Interviewer: The target is a DUF7832 domain-containing protein from Rhizocola hellebori, possibly a single domain of it: MIHNARKHVDSVEAERLPPDRAFVPAGFFFGWAVEAGLHNEEELLGDDVSGLLRRFSDRELTAARLFHSLAGMLDEETLNDSGYAFAEDYVGWNAGQYFDDFRQLLARQLPTVWHVEDTWANYDRMKAQIEARYRTWLQHNP

The starting antibody Fv is: VH: EVQLVESGGGLVQPGGSLRLSCAASGFDLEDHRIHWVRQAPGKGLEWVASIKSVYGRIYYADSVKGRFTISADTSKNTAYLQMNSLRAEDTAVYYCARDLGYTSLDYWGQGTLVTVSS VL: DIQMTQSPSSLSASVGDRVTITCRASQSVGNRLAWYQQKPGKAPKLLIYSASSLYSGVPSRFSGSRSGTDFTLTISSLQPEDFATYYCQQMKSRRLTFGQGTKVEIK

Here is the predicted structure of the unmutated complex.
Amino acid sequence: MIHNARKHVDSVEAERLPPDRAFVPAGFFFGWAVEAGLHNEEELLGDDVSGLLRRFSDRELTAARLFHSLAGMLDEETLNDSGYAFAEDYVGWNAGQYFDDFRQLLARQLPTVWHVEDTWANYDRMKAQIEARYRTWLQHNP
Amino acid sequence: EVQLVESGGGLVQPGGSLRLSCAASGFDLEDHRIHWVRQAPGKGLEWVASIKSVYGRIYYADSVKGRFTISADTSKNTAYLQMNSLRAEDTAVYYCARDLGYTSLDYWGQGTLVTVSS
Amino acid sequence: DIQMTQSPSSLSASVGDRVTITCRASQSVGNRLAWYQQKPGKAPKLLIYSASSLYSGVPSRFSGSRSGTDFTLTISSLQPEDFATYYCQQMKSRRLTFGQGTKVEIK
């Protein structure tokens, strides 16, 4: 298990923010993983899930809302083997380089990472950073 | 400190029922897939069932499907195995174990003995 | 289900010997194979995950390798505390399967 965004709901509420902000930082990673084909298609099955993925692809549903609807966890049941390996190195074990990148790119002028709004503009900016990290990671992990 | 403690084993007649508990400490049960694995006396390991409670995803071995039910109560940090229609071949030590990122079972309980005998 | 065929079923060896145990999967499992050690009256302990990765706290004399669907656990220099039964286990399928076990006896 790499990240459980559900555990941050209390911290988000302590900042007087909507609880769904807890799913924005890791949700942006998950949305990118879906677009890169790194989500776990074998475990993410059913008409409800297919509908959510289609709405995300069509930009009718944000990455954070998609992530929350699918349980709000980055683990072996939401990511495939390649996605899990990358997320373990980038999001988890190595002191959370992802959250540092997220903070520097989107939250420099904000009190916390939870103040980053769930917008497509923010997602597209973060997605570009994630993609750059992924390409570098692939050079060492073919 | 990560620990898993099984309880609820005992002697039961064929056709009877038992409920096993797996109390987890040192980690949140909702974060991990929990497995039941059994070992008949003098025999090897046999996987029985697993649950990832946050997703509601449950898998069973064919040998127990329809007779056993795995469940979890995250408020008590405990997983359960309800065993119905017990048979002599269900006699075993029952272990619960934690999944390490879908690669292995990294923590195991001490086991609880279930004996199905007339 | 994926069958795991483990060999030998038992072996005897002296302290300091190199010991190899093999496990064959009935179909590809990639690197999703683990090795466990079990002593009498105790639960299994994880040794190797992902075919070749050494679990934290496991002595470096243990190693795992893969060639296709064939997997090997090696103990480079057998110690008295390595007297146990060893199991392989695949995790490619959600329906886990174990090898039948290899009992290692010290002469």
């Amino acid at each position: 298990m790499i990240h459980n965004a559900r555990k941050h709901v209390d911290s988000v509420e302590a900042e007087r923010l909507p609880p769904d902000r807890a799913f924005v930082p890791a949700g942006f990673f998950f949305g990118w993983a879906v677009e890169a084909g790194l989500h776990n298609e074998e475990e993410l099955l059913g008409d409800d899930v297919s509908g959510l993925l289609r709405r995300f692809s069509d930009r009718e549903l944000t990455a954070a809302r998609l992530f929350h609807s699918l349980a709000g966890m980055l683990d072996e049941e939401t990511l495939n083997d390649s996605g899990y390996a990358f997320a373990e190195d980038y999001v988890g074990w190595n002191a959370g380089q992802y959250f540092d990148d997220f903070r520097q790119l989107l939250a420099r002028q904000l009190p916390t990472v939870w103040h980053v709004e769930d917008t497509w503009a923010n997602y597209d900016r973060m997605k570009a950073q994630i993609e750059a990290r992924y390409r570098t990671w692939l050079q060492h992990n073919p | 400190e990560v620990q898993l403690v099984e309880s609820g084993g005992g002697l039961v007649q064929p056709g009877g029922s038992l409920r096993l508990s797996c109390a987890a400490s040192g980690f949140d049960l909702e974060d991990h897939r929990i497995h039941w694995v059994r070992q008949a006396p003098g025999k090897g390991l046999e996987w029985v069932a697993s649950i990832k409670s946050v997703y509601g995803r449950i898998y069973y071995a064919d040998s127990v499907k329809g007779r056993f039910t795995i469940s979890a109560d995250t408020s008590k940090n405990t997983a359960y195995l309800q065993m119905n229609s017990l048979r002599a071949e269900d006699t075993a030590v029952y272990y619960c174990a934690r999944d390490l990122g879908y690669t292995s079972l990294d923590y195991w309980g001490q086991g609880t003995l279930v004996t199905v005998s007339s | 289900d994926i069958q795991m065929t483990q060999s030998p079923s038992s072996l005897s060896a002296s302290v300091g010997d190199r010991v190899t145990i093999t496990c064959r999967a009935s179909q590809s499992v990639g690197n999703r194979l683990a090795w466990y050690q079990q002593k009498p009256g105790k639960a299994p302990k994880l040794l190797i995950y992902s075919a070749s990765s050494l679990y934290s706290g496991v002595p470096s004399r243990f190693s795992g390798s893969r060639s296709g669907t064939d997997f090997t656990l090696t103990i480079s220099s057998l110690q008295p505390e390595d007297f146990a039964t060893y199991y392989c286990q695949q995790m490619k399928s959600r329906r886990l399967t174990f090898g039948q076990g290899t009992k290692v006896e010290i002469k």

Where do they meet?

Designer: Mainly at acidic target loops around E43 and D75 to E77, with D81, M73 and an N-terminal patch including K7. Binder residues carry VH or VL, numbered sequentially along each chain; unlabelled residues are the target's. All structures and binding effects here are predictions from assessing modelled interfaces, not measurements.

Interviewer: Take VH Y102R + VL R95L. VH Y102, in CDR-H3, rests against E76, while VL R95, in CDR-L3, has no lasting contact.

Designer: Predicted binding is improved, making this mutant the incumbent, the best design so far. VH R102 still lies against E76, and VL L95 finds no steady partner. A positive charge plausibly suits this acidic surface, but neither swap is isolated.

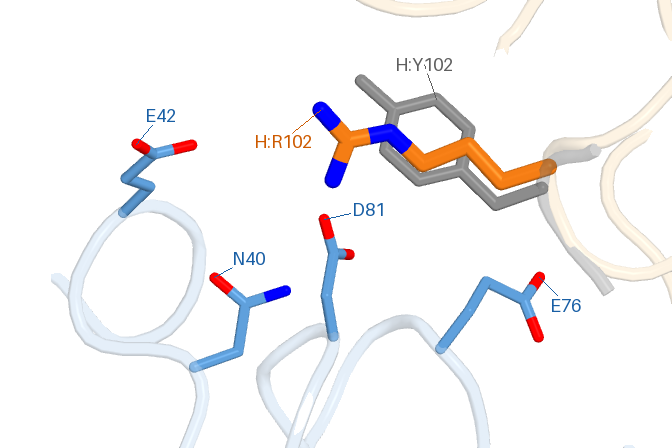
VH Y102R near N40, E42, E76 and D81, with the old side chain gray, the new one orange and target residues blue. These views use one predicted model apiece and draw its polar contacts as dashes; a bond that most other predictions lack is treated as absent in the text.

Interviewer: What about VH D99Q? That CDR-H3 aspartate sits close to E76.

Designer: The modelled interaction gets stronger, and the swap is kept. VH Q99 only grazes E76, so the likely benefit is relief from like-charge repulsion. VH R102 also gains hydrogen bonds to the E76 and L79 backbones, though a few contacts elsewhere lapse.

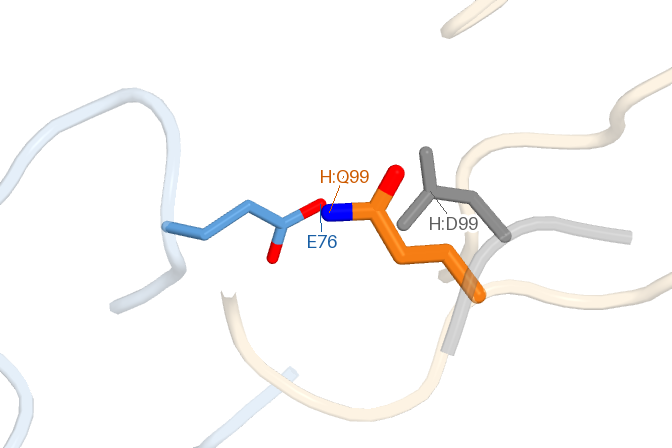
VH D99Q beside E76.

Interviewer: VL R32, in CDR-L1, leans on D81 and forms a salt bridge with it. And VL R32Q?

Designer: Predicted binding is essentially unchanged, so the incumbent stays. Glutamine hardly reaches D81, suggesting that this bridge contributes little.

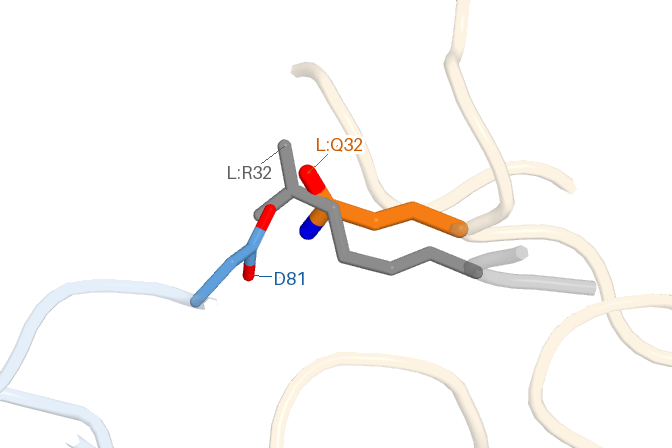
VL R32Q beside D81.

Interviewer: Consider VH D31T + Y55G. In CDR-H1, VH D31 touches M1, hydrogen-bonds to N4 and pairs with K7. In CDR-H2, VH Y55 covers A71, D75, E77 and T78, hydrogen-bonding to D75.

Designer: The mutant is much less likely to bind, by the model, and is dropped. Threonine retains only M1, glycine just brushes L70 and A71, and salt bridges to E43 and E76 disappear. Either lost charge pairing or lost bulk could be responsible.

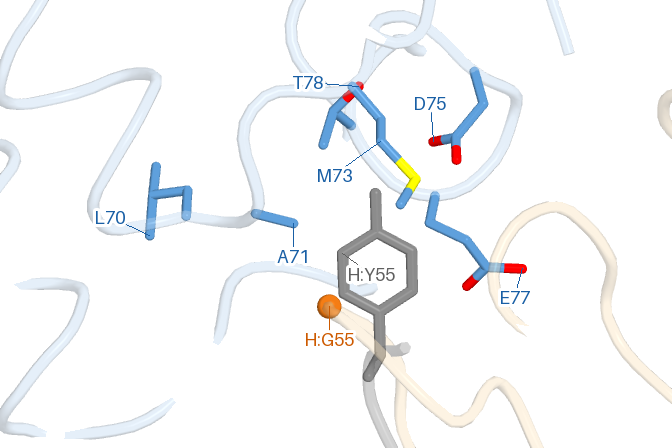
VH Y55G with L70, A71, M73, D75, E77 and T78.

Interviewer: VH V54, in CDR-H2, sits against M73. What does VH V54Q do?

Designer: It is predicted to weaken binding, so valine stays. Glutamine keeps the M73 contact and even hydrogen-bonds to R6. Perhaps a flexible polar group suits the methionine less than a branched hydrocarbon does.

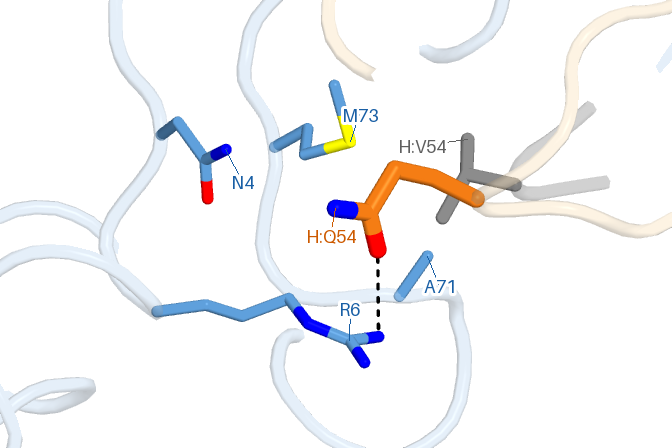
VH V54Q with N4, R6, A71 and M73.

Interviewer: And VH D31T + Y55M, replacing the same K7-paired aspartate and D75-bonded tyrosine?

Designer: The modelled interaction gets far weaker, and the incumbent holds. Methionine settles against L70 and A71, away from D75, while threonine again loses N4 and K7. The shared VH D31T is a suspect, but never appears alone.

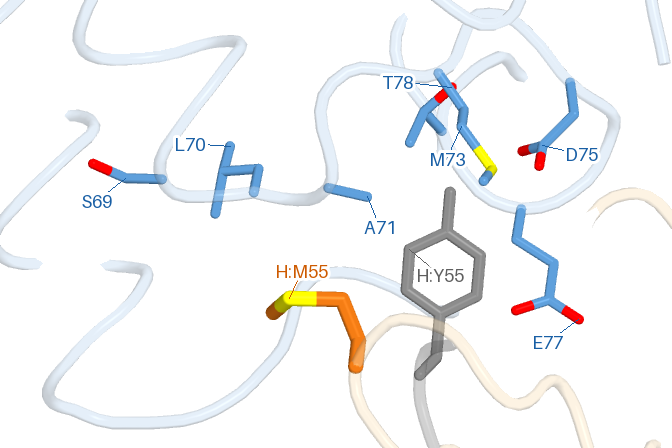
VH Y55M with L70, A71, M73, D75, E77 and T78.

Interviewer: How does VH D28N + Q99K fare? VH D28, in CDR-H1, forms a salt bridge with K7, and VH Q99 skims E76.

Designer: Predicted binding is greatly reduced, so neither is kept. Asparagine gives up the K7 bridge. Lysine pairs with E76 and E77, but VH K52 loses E76 and VH Y55 loses D75. The new charge may be displacing established partners.

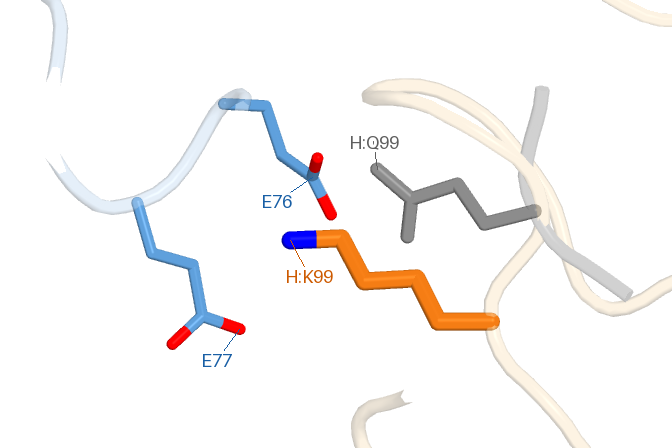
VH Q99K with E76 and E77.

Interviewer: What of VH Y55R, exchanging the ring that lies across A71, D75, E77 and T78?

Designer: It is about as likely to bind, by the model, and tyrosine remains. Arginine finds L70 and a salt bridge with D48, possibly offsetting the lost contacts. So the ring is replaceable, which adds to the suspicion on VH D31T.

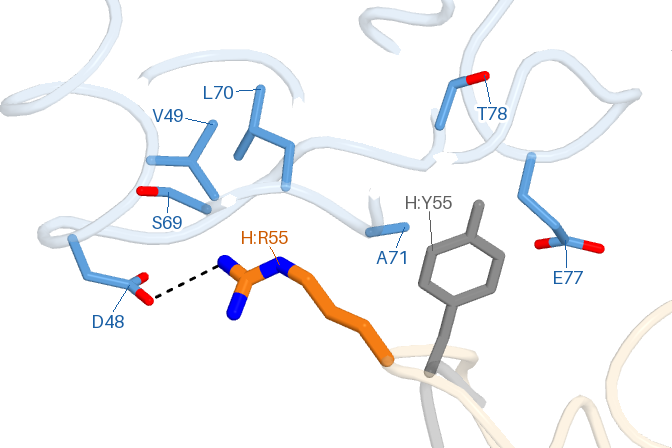
VH Y55R with D48, L70, A71, E77 and T78.

Interviewer: And VH D28N alone, at the aspartate paired with K7?

Designer: The modelled interaction gets weaker, and the swap is discarded. Asparagine is similar in shape but scarcely meets K7, so the charge probably matters. The loss is smaller than with VH D28N + Q99K, implying that the lysine does additional harm.

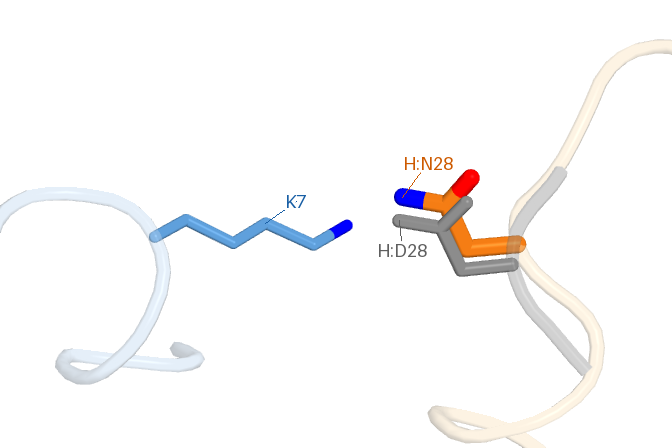
VH D28N beside K7.

Interviewer: VH R57, in CDR-H2, bridges E43 and E77 and hydrogen-bonds to the E43 backbone. What happens with VH R57N?

Designer: Predicted binding is reduced, so arginine stays. Asparagine touches L45 and hydrogen-bonds to E77 but lets go of E43. It presumably lacks the reach and charge to hold both glutamates.

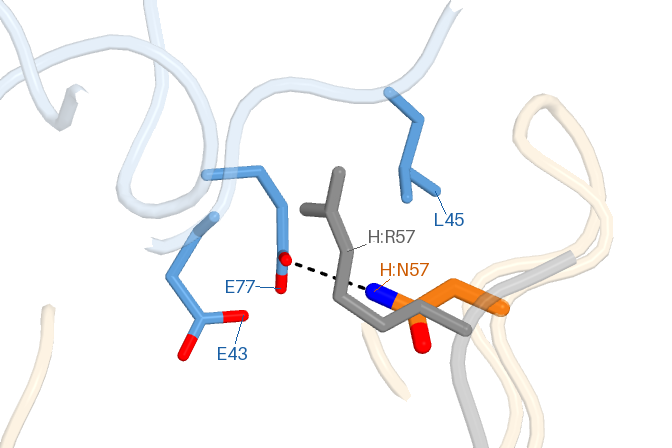
VH R57N with E43, L45 and E77.

Interviewer: Take VH K52L + G101V. VH K52, in CDR-H2, pairs with D75 and E76 and lies against E77. VH G101, in CDR-H3, lightly touches E76 and Y84.

Designer: This mutant is far less likely to bind, by the model, and is set aside. No reliable bound arrangement emerges, so contacts cannot explain it. Removing a charge among acids or crowding the glycine's position could each be costly.

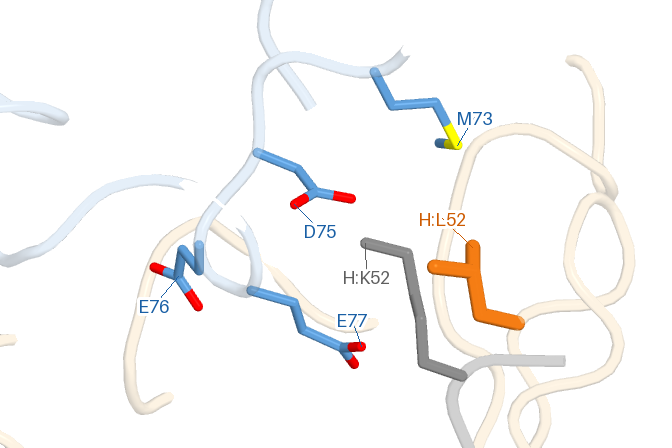
VH K52L with M73, D75, E76 and E77.

Interviewer: And VH K52R + V54I, changing that lysine among the acids and the valine against M73?

Designer: Together they are predicted to strengthen binding, giving a new incumbent. Arginine keeps D75 and E77, though not the E76 bridge, and isoleucine still meets M73. The chemistry is conserved, and the contacts don't explain the gain.

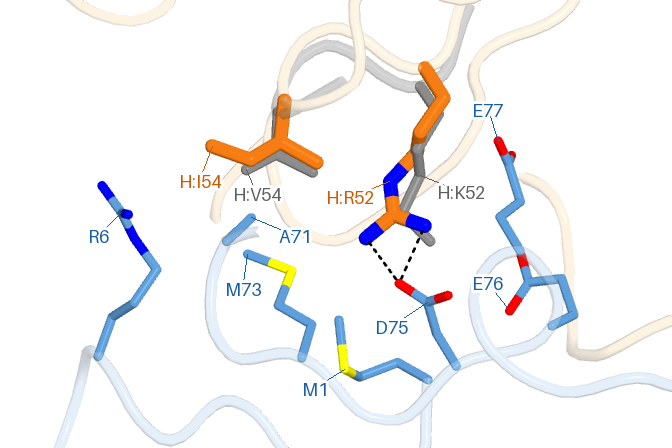
VH K52R + V54I with R6, M73, D75, E76 and E77.

Interviewer: In this incumbent, VH R102 rests on D81 and Y84, with a salt bridge to D81. What about VH R102K?

Designer: Predicted binding is improved, and lysine is carried forward. It keeps those contacts, adds packing with E76 and N80, and hydrogen-bonds to the E76 and L79 backbones. The VH G101 backbone also bonds to E76. Lysine's compact charged tip may fit among the backbone oxygens better than arginine's broad one.

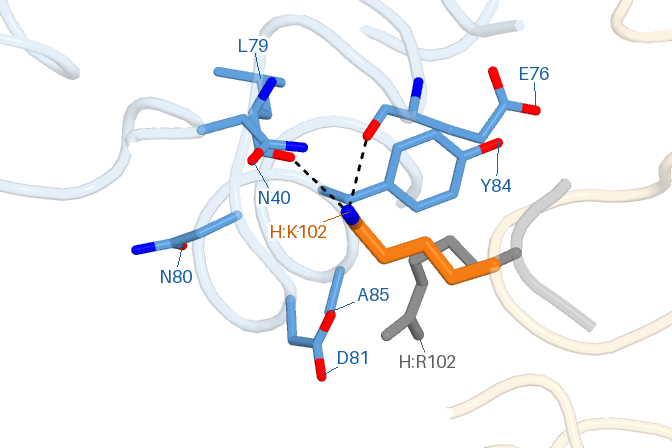
VH R102K with E76, L79, N80, D81 and Y84.

Interviewer: Consider VH Y59K + Q99Y. VH Y59, at the end of CDR-H2, hydrogen-bonds to E43, and VH Q99 makes faint contact with E76.

Designer: The pair is predicted to weaken binding sharply, so the incumbent stands. There is no trustworthy complex to inspect. A ring might crowd VH position 99, or the E43 bond might be missed; the effects can't be separated.

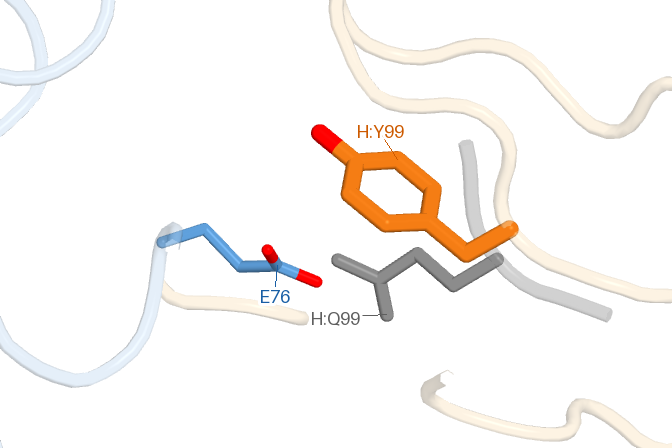
VH Q99Y beside E76.

Interviewer: What does VH I54V do, restoring the original residue against M73?

Designer: The modelled interaction stays about level, and isoleucine is retained. Valine meets M73 too, and VH E30 gains a bridge to R6. This suggests that VH K52R supplies most of the earlier paired gain.

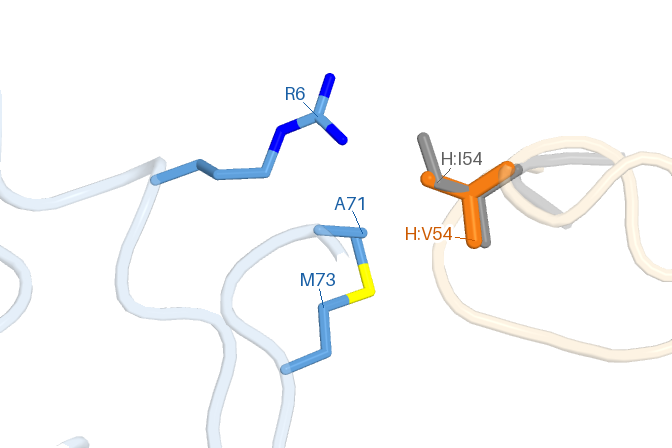
VH I54V with R6, A71 and M73.

Interviewer: And VH R33K + R57H? VH R33, in CDR-H1, pairs with E77, while VH R57 spans E43 and E77.

Designer: The mutant is less likely to bind, by the model, and isn't kept. Lysine preserves the E77 bridge, but the mostly neutral histidine offers hydrogen bonds in place of two salt bridges. That fits the VH R57N result, although VH R33K could contribute.

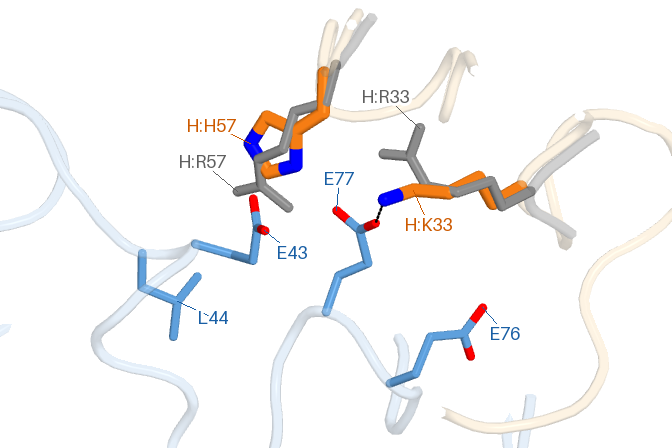
VH R33K + R57H with E43, L44, E76 and E77.

Interviewer: Which design comes out best overall?

Designer: The one carrying VH K52R + V54I + D99Q + Y102K and VL R95L. It has a confidently modelled interface and is far more likely to bind than the start, by the model. Its sequence is: VH: EVQLVESGGGLVQPGGSLRLSCAASGFDLEDHRIHWVRQAPGKGLEWVASIRSIYGRIYYADSVKGRFTISADTSKNTAYLQMNSLRAEDTAVYYCARQLGKTSLDYWGQGTLVTVSS VL: DIQMTQSPSSLSASVGDRVTITCRASQSVGNRLAWYQQKPGKAPKLLIYSASSLYSGVPSRFSGSRSGTDFTLTISSLQPEDFATYYCQQMKSRLLTFGQGTKVEIK

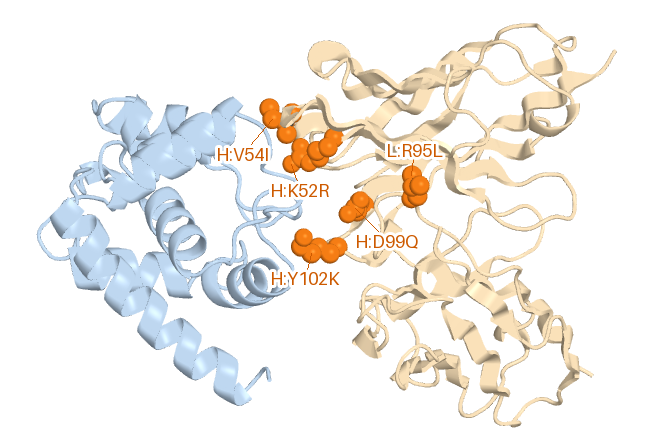
The final complex, target pale blue and binder pale orange, with side chains that differ from the start as orange spheres.

Interviewer: What does this target want from a binder?

Designer: The predictions favor well-placed positive charges facing its acidic loops: arginine at VH 52 for D75, arginine at VH 57 for E43 and E77, and lysine at VH 102 for D81 and the nearby backbone. VH R33 and VH Y59 support that network. The K7 patch prefers acid, at VH 28 and probably VH 31. M73 suits valine or isoleucine at VH 54. VH 55 accepts tyrosine or arginine, and VL 32 can do without its charge.

They disfavor neutralizing VH 28 or VH 57, putting glutamine at VH 54, and leaving an acid at VH 99 beside E76. Neutral glutamine does best there, and lysine appears harmful despite its new salt bridges, so even on this acidic surface, where a charge sits seems to matter more than how many are added.